# Shaping a minibinder for a lipocalin-like protein

The target is a lipocalin-like protein from Algoriphagus, possibly a single domain of it. Its binding site combines beta strands and loops, with aromatic and charged side chains in both.

Target sequence: MMNKKLLYLIASVLLLLGCSDEEVTPERTITGTWQSVFHLEDYDQVSTFEIIPDGTIKGSVTLRQKGSRVDLGYSSEFIGIYRVEDSKLIITRNQFSLPADSKLQYSDKELLMSVEDGKTIREYAIESDFSKFYYRCGVNESCPPPKPFIKID

The starting design, a helical minibinder of 92 residues: GEEEREKLLDAIAKAVEEGLKIANVDDKELRAFILRGIGRRVLEGKPLDDESFSRAFDDLFDAARSAGMGSPDTNKADVKEAIAEFIKKALQ

The structures and the effect of each substitution are all inferred by computation, not measured. Every trial alters the binder and is compared with the baseline, the best design so far.

## Helix 2 and the loop it faces

Trial 1: what does R36Q/P72I do? Binder R36 hydrogen-bonds to the target backbone at P99, S102 and L104, while loop residue P72 only grazes the target.

Result: Predicted binding is far worse. Q36 keeps only the L104 bond, and I72 meets target G138. Either the lost bonds or the removal of a loop-stiffening proline could contribute.

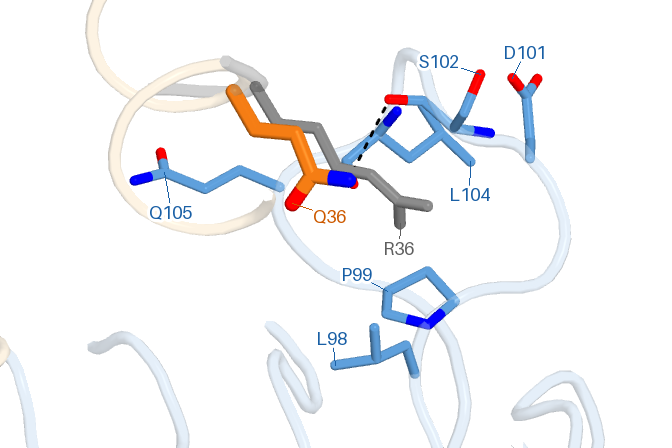
R36Q near target P99, S102 and L104, with the old side chain gray, the new one orange and target residues blue. Throughout, dashed lines are the polar contacts of just the one model drawn; a bond that most other predictions lack is treated as absent in the text.

Trial 2: how does R36N fare alone, against the same target loop?

Result: It is predicted to bind worse. N36 still bonds to the backbone of target S102 and L104 but misses P99, probably because it is shorter. That loss may not be the whole explanation.

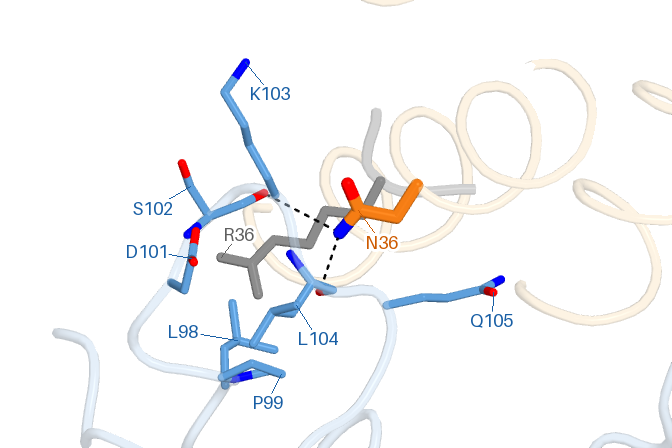
R36N beside target S102, K103 and L104.

Trial 3: what about R36K/R65M? This also replaces R65 in binder helix 3, which hydrogen-bonds to target Y135, pairs with E141 and lies near the like-charged R122.

Result: The prediction is about the same, and the baseline stays. K36 retains just the L104 bond, and M65 rests against target Y135. Relief of charge repulsion might offset the lost polar contacts.

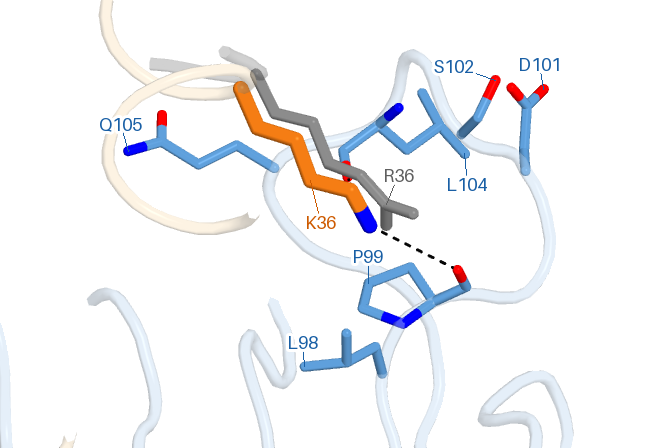
R36K with target S102, L104 and Q105.

Trial 4: what follows from R36T/K46N? Alongside R36 and its backbone bonds, this changes binder K46, a loop residue salt-bridged to target D42.

Result: Predicted binding holds level, and neither substitution is kept. N46 hydrogen-bonds to D42, while T36 touches the target loop without bonding to its backbone. In this pairing, those bonds appear dispensable.

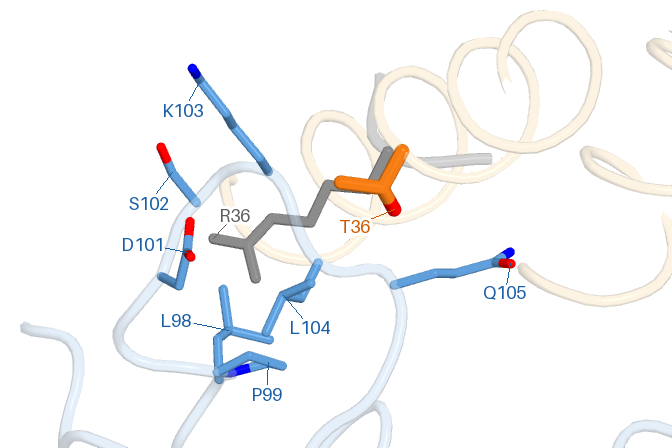
R36T facing target K103, L104 and Q105.

Trial 5: what if R36F puts an aromatic ring where arginine bonds to the target backbone?

Result: This design is predicted to bind worse. F36 lies along target residues 102–105 without hydrogen bonds. Threonine also lacks them, so the ring's bulk may be the difficulty here.

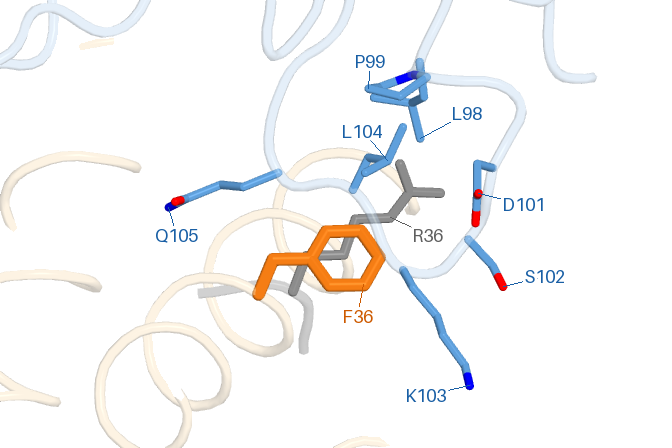
R36F alongside target S102, K103, L104 and Q105.

## At and beyond the edge of the interface

Trial 6: what does F61Y change? F61, in binder helix 3, has no lasting contact with the target.

Result: The variant is predicted to bind better and becomes the baseline. Y61 also stays off the target, but binder D27 and E29 gain salt bridges to target R93 and R122, respectively, while some backbone bonds rearrange. The hydroxyl may subtly shift how the binder sits, though no direct contact explains the gain.

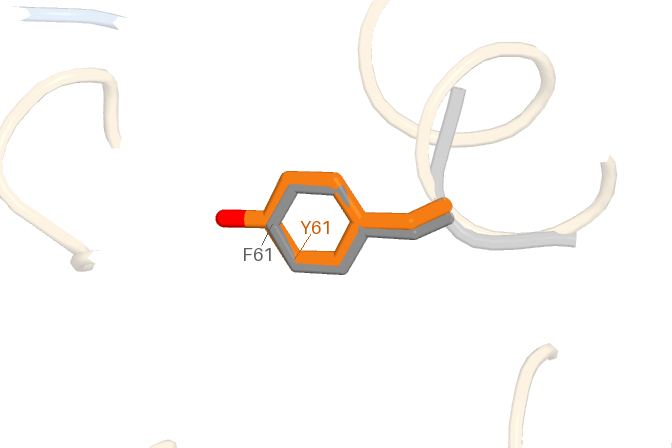
F61Y, with no target residue near enough to draw.

Trial 7: how about R5K, at a helix 1 position that likewise has no consistent target partner?

Result: Predicted binding hardly moves, so R5 stays. Lysine preserves the charge and also remains clear of the target.

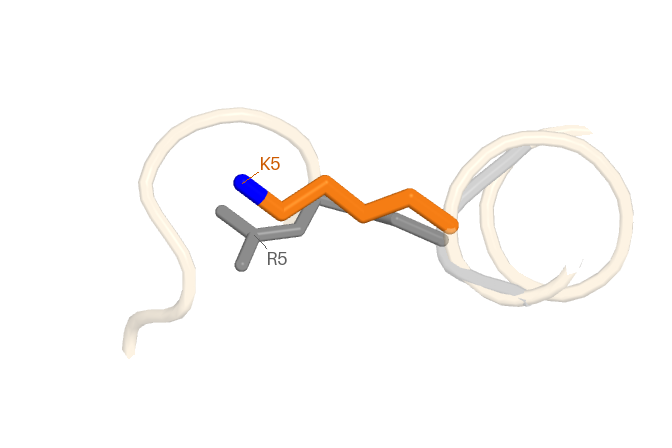
R5K, with no target residue within drawing range.

Trial 8: what happens with D27Y? Binder loop residue D27 pairs with target R93 but also sits near the negative D117.

Result: Binding is predicted to be worse. Y27 finds no stable partner, and neighbouring binder K28 loses contacts with target E116 and D117. The aspartate's charge probably helps position this segment.

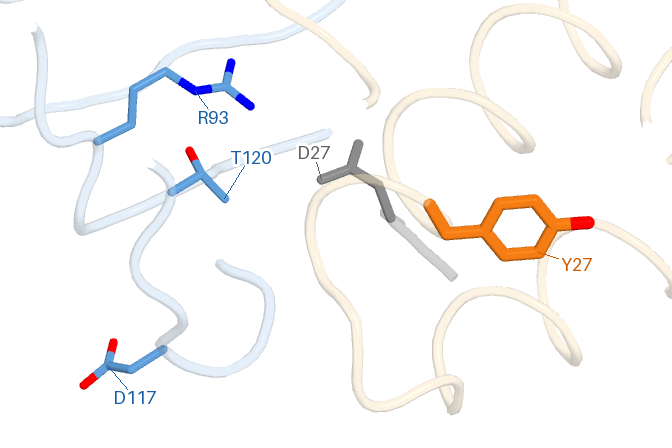
D27Y near target R93, D117 and T120.

## Helix 3 and its neighbours at the interface

Trial 9: what does S66M do where the binder's small serine rests against target F38?

Result: Predicted binding is essentially unchanged, and serine stays. M66 keeps F38 and reaches target Y135, C143 and P144, a reminder that extra contact need not bring a benefit.

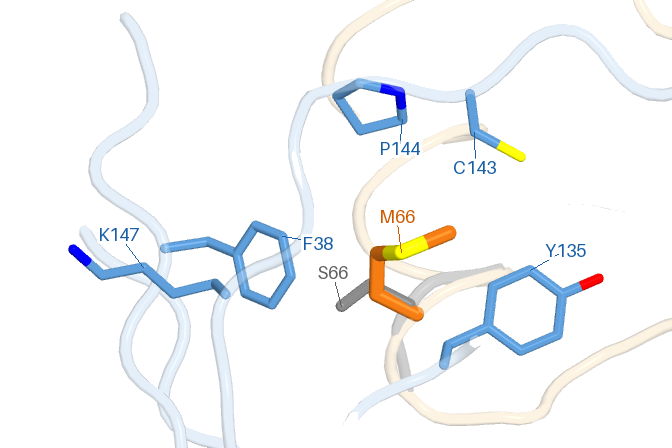
S66M among target F38, Y135, C143 and P144.

Trial 10: how does S66A/G68E fare? S66 touches target F38, and G68, in the loop after helix 3, bonds through its backbone to target R122 and Y124.

Result: The pair is predicted to bind far worse. A66 still meets F38, while E68 presses against target R122, Y124 and Y135 and loses the Y124 bond. The loop may need glycine's small size or flexibility, although the two substitutions cannot be separated.

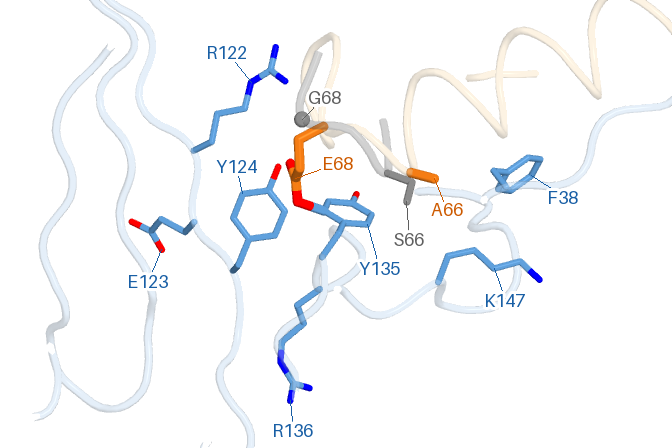
S66A/G68E with target F38, R122, Y124 and Y135.

Trial 11: what comes of F33W/D59E? F33, in binder helix 2, contacts target Q45 and S75, and D59, in helix 3, touches target L40.

Result: Better binding is predicted, and both substitutions join F61Y in the baseline. W33 adds target Y43, L63 and Q105 to its contacts. E59 keeps L40 and bonds to the backbone of target E41, despite their like charges. The larger ring plausibly fills spare room, but either change could be responsible.

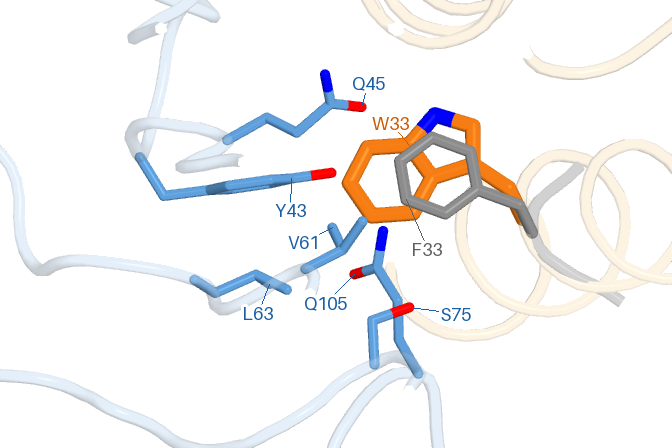
F33W among target Y43, Q45, L63, S75 and Q105.

Trial 12: what is the effect of A64W/S66T? Binder A64 just brushes target Q45, while S66 now touches target F38 and P144 and bonds to the P145 backbone.

Result: Predicted binding is much worse. T66 contacts target F38 and K147 but loses the P145 bond, and W64 gains no partner. The tryptophan may crowd the binder's own fold, or branched threonine may suit the helix poorly.

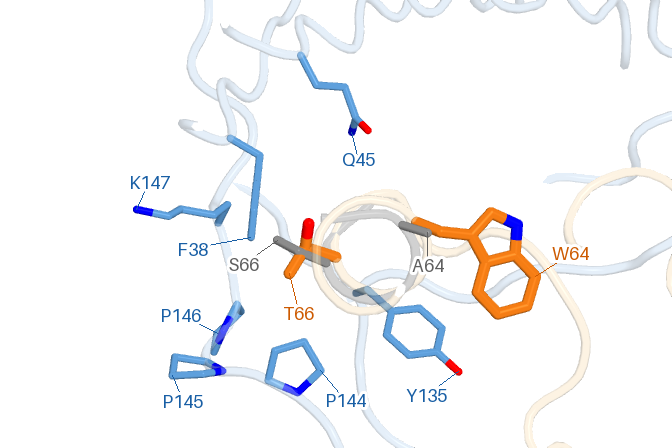
A64W/S66T near target F38, Q45, P145 and K147.

Trial 13: what if S66Y alone replaces that serine beside target F38, P144 and P145?

Result: It is predicted to bind worse. Y66 spreads over target F38, Y135 and residues 144–147, yet binder W33 loses target Y43 and binder A32 loses target L98. Accommodating the rigid ring may displace helix 2.

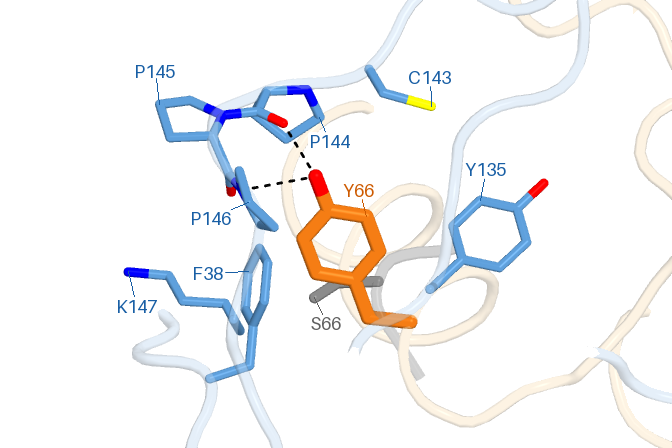
S66Y against target F38, Y135, P144 and P145.

Trial 14: how does A63P/G68P behave? Binder A63 touches target F38 and L40 and bonds through its backbone to Q45, while G68 makes a backbone bond to target R122.

Result: Far worse binding is predicted. P63 keeps only F38, and P68 retains its bond while leaning on target R122, Y124 and Y135. Proline could distort helix 3, restrict the loop, or both.

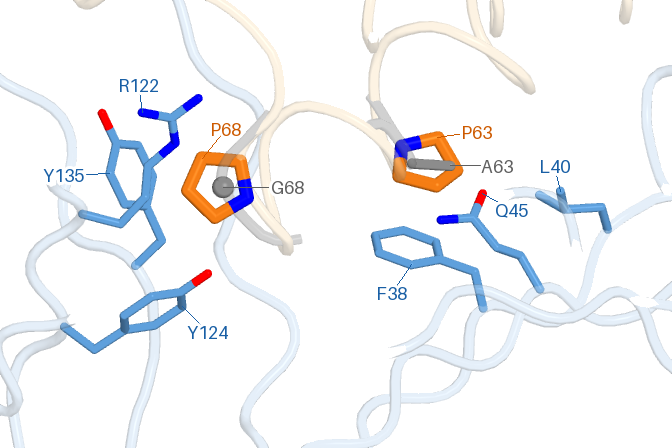
A63P/G68P with target F38, L40, Q45 and R122.

Trial 15: what does E29K/L60R do? Binder E29 hydrogen-bonds to target S76 and forms salt bridges with R93 and R122, while binder L60 sits against target L40.

Result: This design is predicted to bind much worse. K29 pairs with target D117 but faces the positive R93, and R60 trades L40 for a hydrogen bond to target Q105. Charge reversal and the lost hydrophobic contact are both plausible causes.

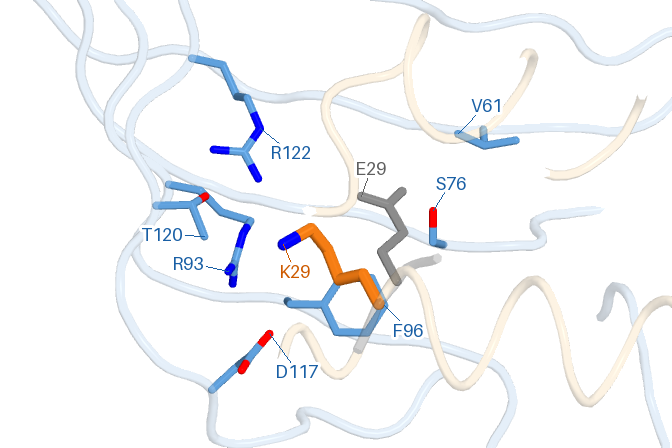
E29K near target S76, R93, D117 and R122.

Trial 16: what about G68Y alone, at the glycine whose backbone bonds to target R122?

Result: Predicted binding is worse. Y68 keeps the bond and lies against target residues 122–124 and Y135, but binder D27, E29 and W33 each lose contact elsewhere. As with glutamate and proline, a side chain here may disturb the wider fit.

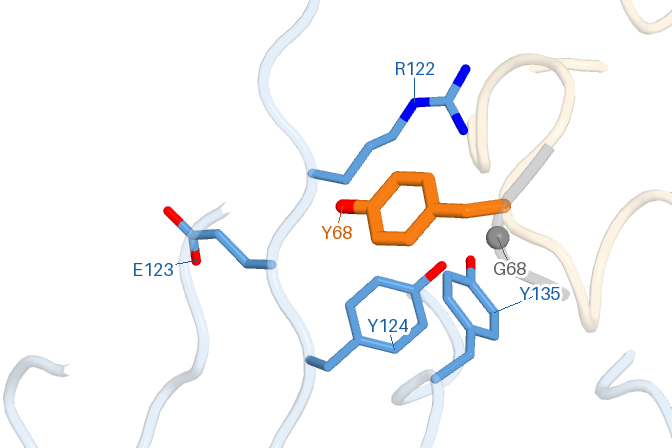
G68Y beside target R122, E123, Y124 and Y135.

## The interface as a whole

The best design comes from trial 11. It carries F33W/D59E/F61Y, has a confidently modelled interface and is predicted to bind far better than the start.

Final sequence: GEEEREKLLDAIAKAVEEGLKIANVDDKELRAWILRGIGRRVLEGKPLDDESFSRAFDELYDAARSAGMGSPDTNKADVKEAIAEFIKKALQ

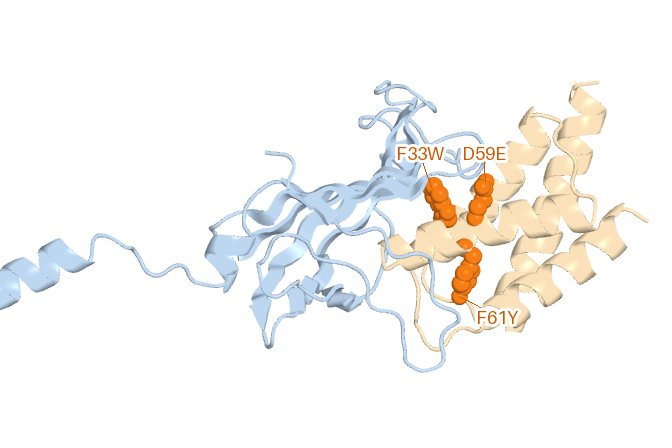
The final complex, with the target pale blue, the binder pale orange and the F33W/D59E/F61Y side chains as orange spheres.

In and just before helix 2, the predictions favor acidic residues at binder positions 27 and 29, facing the target's R93 and R122 patch. They favor W33, spanning target Y43, L63 and Q105, together with E59 in helix 3. Arginine at 36 suits the target loop's backbone, though lysine and threonine are tolerated alongside other changes.

Along helix 3, they favor leucine at 60 against target L40, small residues at 63 and 66 against target F38, and tyrosine at 61, which seems to act indirectly. Glycine is preferred at 68. They argue against asparagine or phenylalanine at 36 and tyrosine at 27, 66 or 68. Lysine at 29, proline at 63 and tryptophan at 64 also look risky, although each appears only in a paired substitution.